# Antibody variants against alkylphosphonate utilization protein

Target, alkylphosphonate utilization protein: MENLPDCPQCNCKYVYSDGSGLICPECNFEFQPSDVEEKVYKDSNGNILVDGDTVIITQNLKVKGASSSLKKGTKVKNIRLVEPEDGVHDISCKIPGFGAMMLKTSIVKKA

Starting antibody Fv, numbered sequentially along each chain: VH: QITLKESGPTLVKPTQTLTLTCTFSGFSLLTELVSYSWIRQPPGKALEWLALIFPNDKKFNNPSLKSRLTVTKDTSKNQVVLTMTNMDPVDTATYYCARGRNASGLSYWGQGTLVTVSS VL: DIQMTQSPSSLSTSVGDRVTITCRASQGILPVLAWYQQKPGKAPKLLIYEAKRLRSGVASRFSGSGSGTDFTFTISSLQPEDVATYFCQQSMDEAWTFGQGTKLEIK

Predicted complex (target, then binder):
Amino acid sequence: MENLPDCPQCNCKYVYSDGSGLICPECNFEFQPSDVEEKVYKDSNGNILVDGDTVIITQNLKVKGASSSLKKGTKVKNIRLVEPEDGVHDISCKIPGFGAMMLKTSIVKKA
Amino acid sequence: QITLKESGPTLVKPTQTLTLTCTFSGFSLLTELVSYSWIRQPPGKALEWLALIFPNDKKFNNPSLKSRLTVTKDTSKNQVVLTMTNMDPVDTATYYCARGRNASGLSYWGQGTLVTVSS
Amino acid sequence: DIQMTQSPSSLSTSVGDRVTITCRASQGILPVLAWYQQKPGKAPKLLIYEAKRLRSGVASRFSGSGSGTDFTFTISSLQPEDVATYFCQQSMDEAWTFGQGTKLEIK
Repeated sequence: MENLPDCPQCNCKYVYSDGSGLICPECNFEFQPSDVEEKVYKDSNGNILVDGDTVIITQNLKVKGASSSLKKGTKVKNIRLVEPEDGVHDISCKIPGFGAMMLKTSIVKKA
Repeated sequence: QITLKESGPTLVKPTQTLTLTCTFSGFSLLTELVSYSWIRQPPGKALEWLALIFPNDKKFNNPSLKSRLTVTKDTSKNQVVLTMTNMDPVDTATYYCARGRNASGLSYWGQGTLVTVSS
Repeated sequence: DIQMTQSPSSLSTSVGDRVTITCRASQGILPVLAWYQQKPGKAPKLLIYEAKRLRSGVASRFSGSGSGTDFTFTISSLQPEDVATYFCQQSMDEAWTFGQGTKLEIK
């Protein structure tokens, strides 16, 4: 049983899947179900975070494989918000001196 | 029911400036939370990204074209505008606008508009 | 910029075959890599995001894997409707760069 959305272009109720996406049989519009889903990410203070934001780390963090810890107050630029595999690490970023790493929205604040 | 639609001239002479407008419509909490991008594709060739506007309004142009490109966003008009100066026949391509979250990729694309550059 | 190198550039195979396309990043990226399908005359469609996550409504025969610099897109059993060009794309930095594409055809 498929619970597919209505066509976002013409509101047709008979949208079907072609194996790579959804197609409206009435107007031939092609789209994905996730295009209508929305998720809002928030920092430790409840402020909305978006891709490209700068955040500030709110506590010292040990980084596996690094010679030093990531210090409270460090600015992290150009973040990317992701669906966490472990339910908690929802920021992808690059930090000078540490390389590519994952952070939690719960331990950052928007700059 | 988010849609994106490219509009502008389909024929441009060499040296002219191209201005393309992407208009997005439909309801979305993501309208101010997503990045918008311009991408082009010469006939039969690969996709080439041109410009990106992050939700925080930071802009980044393809370095090989950056002096030629200007991108702006006006969320009150639901528009993203690309300006590309000094057009040349090699710039003939289908131009797309797209939007998405970084990690989710470019989830919505316009249908594209073919821009031909010739005398 | 992070460069994306895709291989092969074209591939011809039979219905039911397993298809593998690879994409290599010029520097390490965390899983902000996407795979797109583009059929002739159409805009690209996003199939896979975050390297391995299948978008809702996309067939389960499509999958993605990899990390760091090396990423793989797989069609477990090729279907006639999968004839298309496939692109990878990284979005780790400000420049959301694409691979050069892989044209997939059926023999």

All structures and binding outcomes described here were computed rather than measured.

## The interface margins and heavy CDR1

The first candidate, heavy Ser35Asn + Ser107Asp with light Arg55His + Asp93Gly, had far weaker predicted binding than the starting template. Light Arg55 had rested against target Gln32, and the backbone of light Asp93 had hydrogen-bonded to target Arg80, while neither serine had a stable contact. The mutant could not be placed reliably, leaving the cause uncertain.

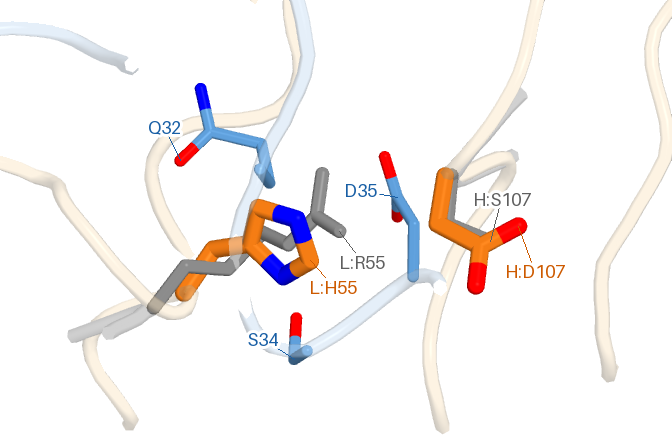
Light Arg55His and heavy Ser107Asp are overlaid on the template pose near target Gln32, Ser34 and Asp35, with old side chains gray, new ones orange and target residues blue. Each close-up shows one of several predicted models, with close polar atoms joined by dashes; the description keeps to bonds found in a majority of the models.

Heavy Leu30Arg + Tyr108Asn left predicted binding essentially unchanged. The arginine lay against target Glu38 as the leucine had, forming no salt bridge, and the asparagine gave up the tyrosine's contact with target Asp35.

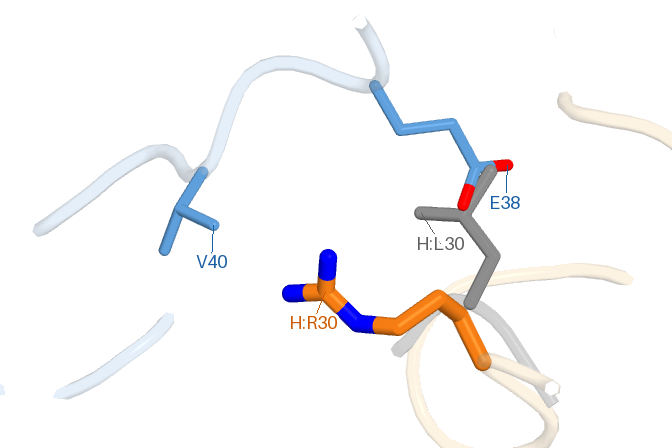
Heavy Leu30Arg is shown near target Glu38 and Val40.

Heavy Ser28Pro + Leu33Asn + Tyr108Phe with light Ser56Gly was predicted to be neutral. In a shifted pose, heavy Asn33 hydrogen-bonded to the backbone of target Asp51, and heavy Phe108 reached target Phe29. Losses may have offset these gains, including the packing of light Ser56 against target Pro33.

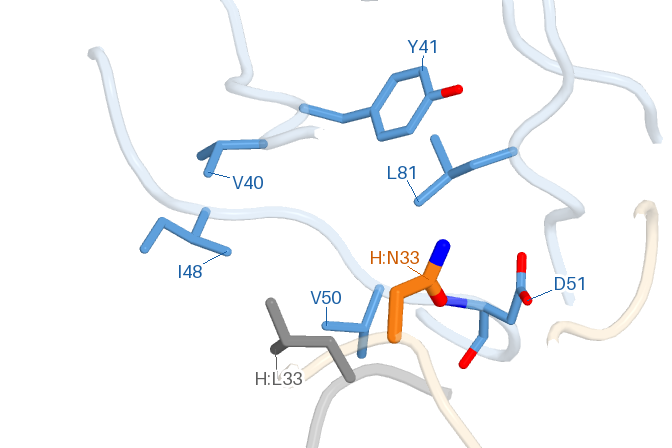
Heavy Leu33Asn is shown among target Val40, Ile48, Val50 and Asp51.

With heavy Ser107Asp + light Asp93Gly, predicted affinity fell sharply. Again no reliable pose emerged, so this subset of the first candidate's mutations was disruptive by itself. Added negative charge near an acidic target, or glycine loosening the loop that held target Arg80, could have been responsible.

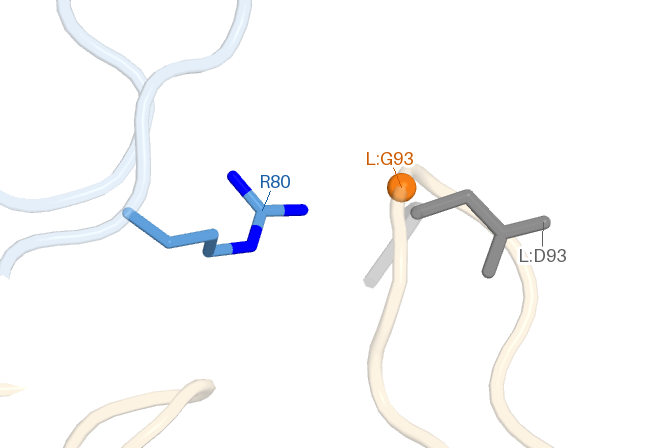
Light Asp93Gly is overlaid on the template pose beside target Arg80.

Predicted binding was about unchanged by heavy Ser28Arg + Leu33Ile. The isoleucine settled against target Val50, which the leucine had only grazed, but the arginine merely brushed the surface around target Glu30 and Asp35. The starting design remained the template.

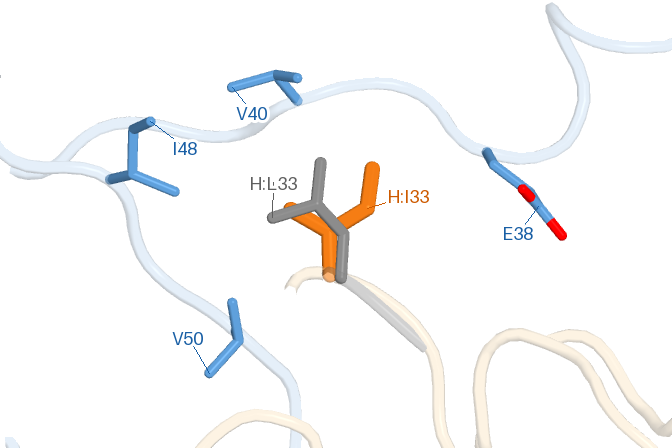
Heavy Leu33Ile is shown near target Val40, Ile48 and Val50.

## The loops around target Asp51 and Arg80

Heavy Phe54Asp + Ser104Arg greatly improved predicted binding and became the template. The aspartate lost the phenylalanine's packing against target Asp51, Gly52 and Arg80, whereas the arginine replaced an unengaged serine and formed a salt bridge with target Glu83. The pose also shifted, bringing heavy Leu29 and Leu33 against target Val40. The new charge pair was a plausible explanation, although neither mutation was tested alone.

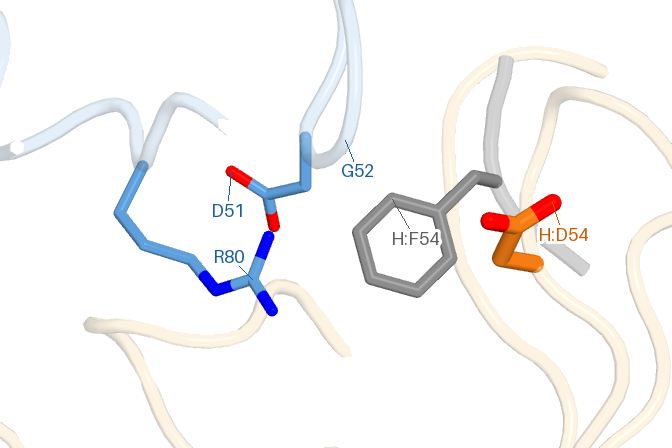
Heavy Phe54Asp is shown with target Asp51, Gly52 and Arg80.

Heavy Glu32Asp + light Met92Phe was predicted to be strongly deleterious. The phenylalanine kept the methionine's contact with target Lys94 and added target Cys93 and Ala100. Neither acid at heavy position 32 engaged the target steadily, but heavy Leu29 and Leu33 both left target Val40, suggesting a disturbance of heavy CDR1.

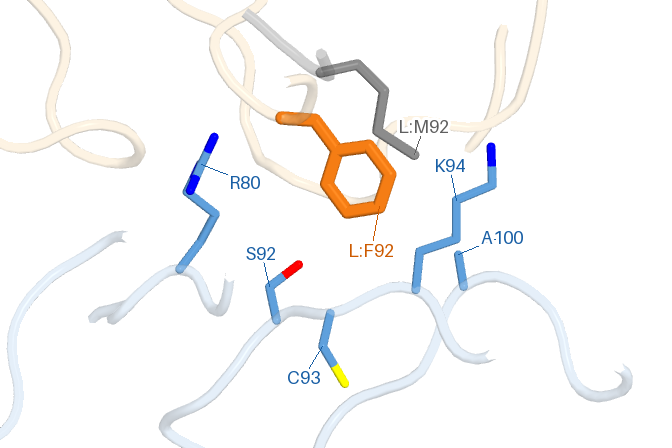
Light Met92Phe is shown beside target Cys93, Lys94 and Ala100.

Predicted affinity fell with heavy Asn102Gln + light Ser91Tyr. The glutamine preserved the asparagine's contacts with target Asp51 and Arg80, and the tyrosine's backbone gained a hydrogen bond to the latter. These local contacts did not explain the decline, which may have reflected heavy Leu29 withdrawing from target Glu38 and Val40.

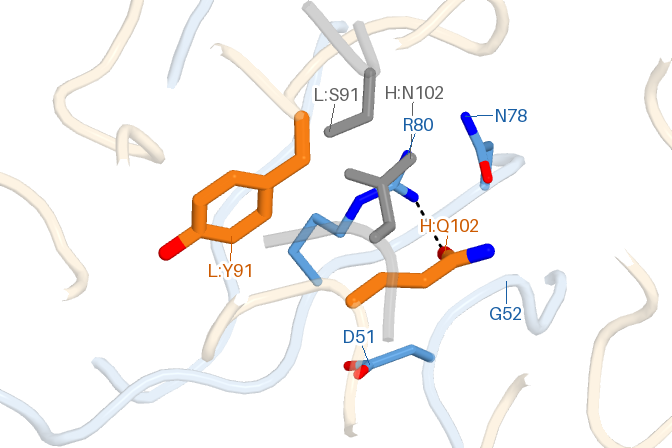
Heavy Asn102Gln and light Ser91Tyr are shown with target Asp51, Asn78 and Arg80.

## Target Glu83 and the flanking contacts

Heavy Arg104Tyr with light Leu30Arg + Glu50Lys + Arg53His was predicted to impair binding severely. Heavy Arg104 and light Arg53 had both formed salt bridges with target Glu83. In the altered pose, the tyrosine lay against target Glu38 and Lys39, and the histidine had no lasting contact. A new bridge from light Lys50 to target Glu83 apparently could not compensate.

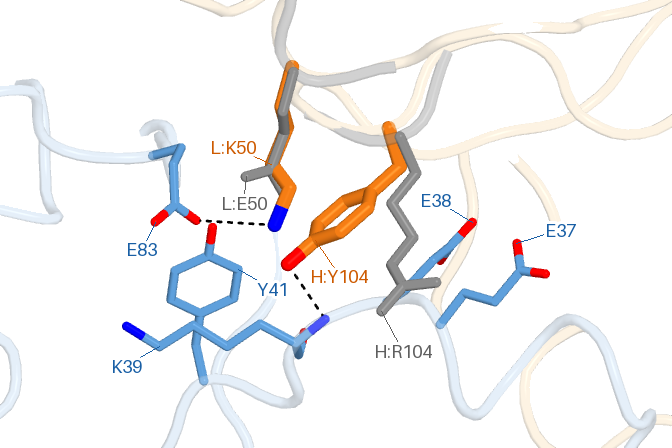
Heavy Arg104Tyr and light Glu50Lys are shown with target Glu38, Lys39 and Glu83.

For heavy Arg104Ser with light Pro31Phe + Arg53Lys + Arg55His, predicted binding was much weaker. Light Lys53 retained a salt bridge to target Glu83, and light Phe31 gained packing against target Val82 and Met102. However, the pose moved, and the bridges from heavy Arg104 to target Glu83 and from light Arg55 to target Glu37 disappeared, consistent with a need for positive charge opposite these acids.

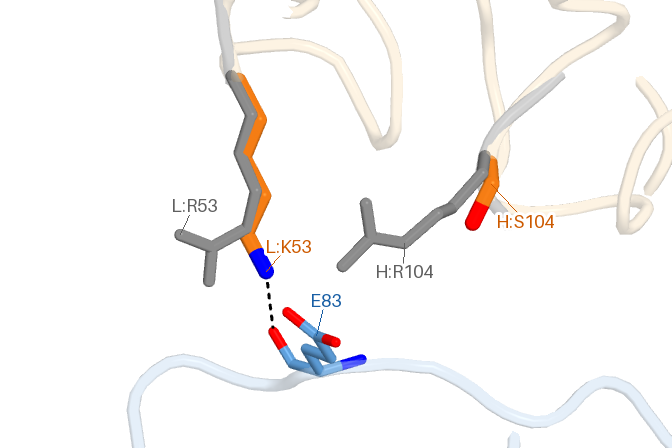
Light Arg53Lys and heavy Arg104Ser are shown with target Glu83.

Combining heavy Asn56Tyr with light Leu30Thr + Glu50His + Glu94Ser greatly reduced predicted binding. The tyrosine traded the asparagine's hydrogen bond to target Asp53 for contacts with target Val50 and Lys110, and the threonine lost the leucine's packing against target Ala100. The glutamate replacements changed little locally, while heavy Leu29 again lost contacts. No single cause could be assigned.

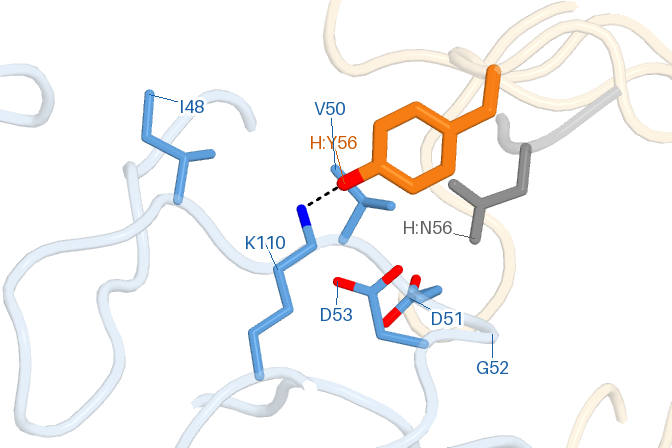
Heavy Asn56Tyr is shown near target Val50, Asp53 and Lys110.

Heavy Leu33Ile + Tyr108His with light Glu50Arg + Met92Tyr produced a steep fall in predicted affinity. The heavy mutations removed packing against target Ile48 and a hydrogen bond to target Glu37, respectively. Light Arg50 kept a hydrogen bond to the backbone of target Glu83 but formed no salt bridge and left target Val82, while light Tyr92 only skimmed target Lys94. These scattered losses probably accumulated.

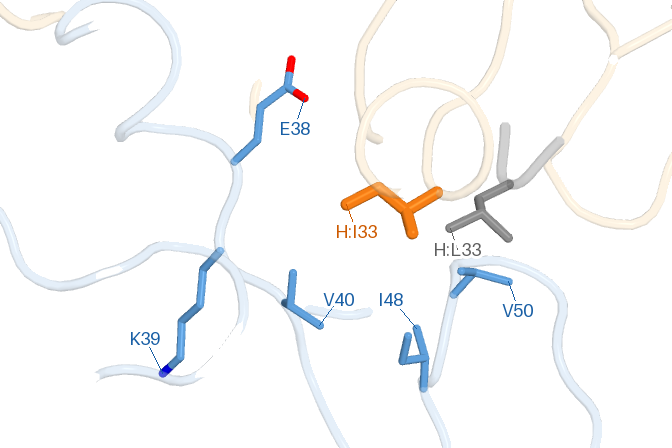
Heavy Leu33Ile is shown with target Val40, Ile48 and Val50.

Heavy Leu29Ile + light Arg53Lys was predicted to impair binding. The leucine had contacted target Pro8, Gln9, Phe29, Glu38 and Val40, of which the β-branched isoleucine kept only Phe29. The lysine stayed against target Glu83, this time without a salt bridge. Either conservative mutation could therefore have been costly, and the template was retained.

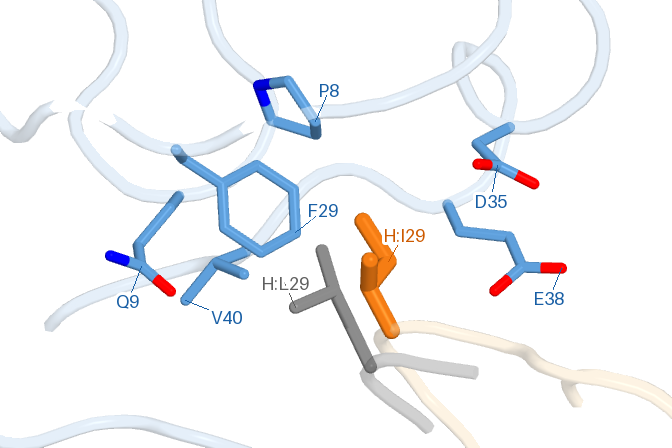
Heavy Leu29Ile is shown among target Pro8, Gln9, Phe29 and Val40.

## Heavy CDR2 and CDR3

Predicted affinity rose with heavy Val34Gly + Asp54Phe + Pro55Ala and light Met92Phe, and this candidate became the template. Restored heavy Phe54 lay against target Asp51 and Gly52, heavy Ala55 kept the contact with target Val50, and heavy position 34 remained unengaged. Light Phe92 extended its packing from target Lys94 to Cys93 and Ala100. It had done the same alongside heavy Glu32Asp, with the opposite outcome, so the benefit could be assigned only to the combination.

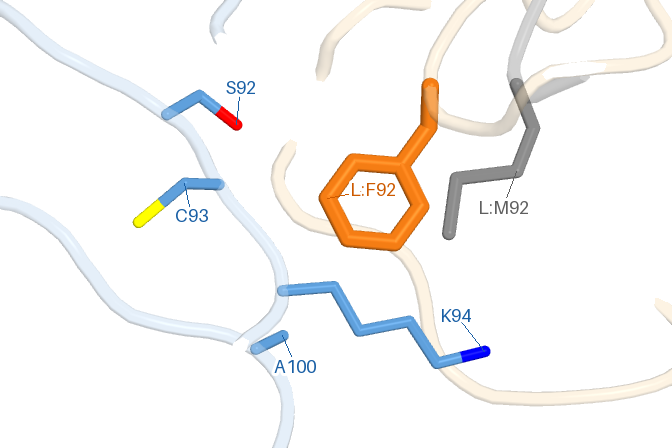
Light Met92Phe is shown with target Ser92, Cys93, Lys94 and Ala100.

Heavy Asn102Met + Tyr108Gly reduced predicted binding. In this template, heavy Asn102 had hydrogen-bonded to the backbone of target Lys39 and nestled against target Tyr41 and Leu81. Methionine, lacking the amide, lay against target Asp51 and Arg80 instead. The glycine also removed a hydrogen bond to target Glu37, so both mutations may have contributed.

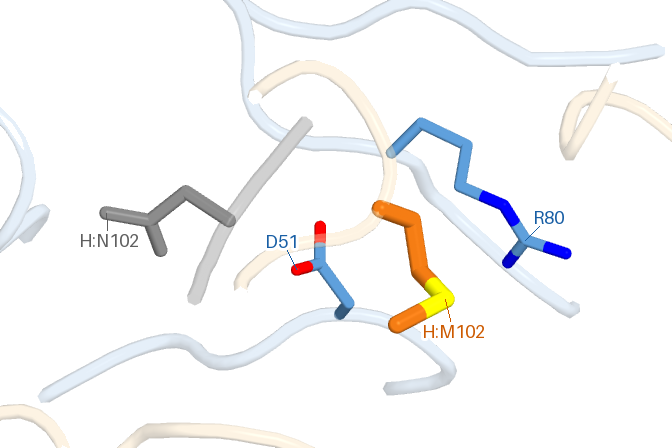
Heavy Asn102Met is shown beside target Asp51 and Arg80.

Heavy Asn56Val + Asn102Leu was predicted to be deleterious. The valine lost the asparagine's hydrogen bonds to target Gly52 and Asp53 and its packing against target Val50. The leucine moved to target Asp51 and Arg80, as methionine had. Both sites appeared better suited to a small polar amide than to a hydrocarbon side chain.

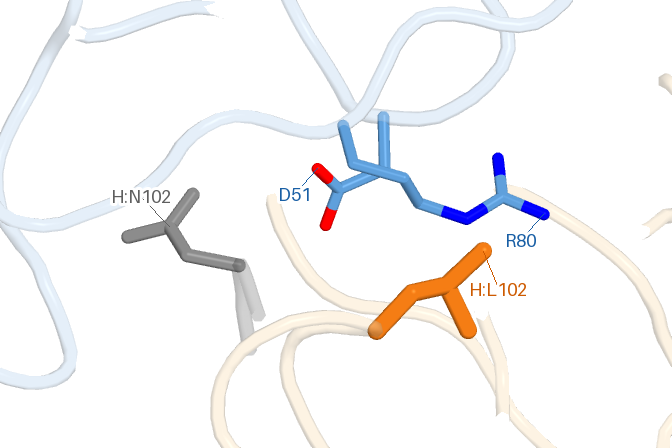
Heavy Asn102Leu is shown beside target Asp51 and Arg80.

## The interface as a whole

The best design carried heavy Val34Gly + Pro55Ala + Ser104Arg and light Met92Phe, and its predicted binding was far stronger than that of the starting antibody.

Its sequence was: VH: QITLKESGPTLVKPTQTLTLTCTFSGFSLLTELGSYSWIRQPPGKALEWLALIFANDKKFNNPSLKSRLTVTKDTSKNQVVLTMTNMDPVDTATYYCARGRNARGLSYWGQGTLVTVSS VL: DIQMTQSPSSLSTSVGDRVTITCRASQGILPVLAWYQQKPGKAPKLLIYEAKRLRSGVASRFSGSGSGTDFTFTISSLQPEDVATYFCQQSFDEAWTFGQGTKLEIK

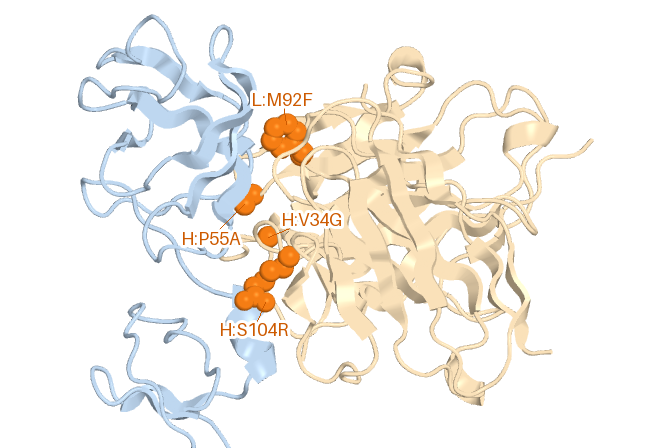
The whole complex is shown with the target pale blue, the antibody pale orange and side chains that differ from the start as orange spheres.

The predictions favored well-placed positive charge against the target's acidic surface, although mutations were always assessed in groups. Heavy Arg104 and light Arg53 paired with target Glu83, light Lys52 with target Glu85, light Arg55 with target Glu37, and heavy Arg99 and Arg101 with target Glu38. Asparagine was preferred at heavy positions 56 and 102, where it hydrogen-bonded to the target backbone. Hydrophobic side chains completed the modelled interface: heavy Leu33 against target Ile48 and Val50, heavy Phe54 against target Asp51 and Gly52, and light Leu30 and Phe92 around target Ala100.

The predictions disfavored combinations that replaced those asparagines or the arginines facing target Glu83, as well as heavy Ser107Asp + light Asp93Gly. Positive charge was not favored indiscriminately, since candidates that added arginines without forming salt bridges brought no predicted benefit.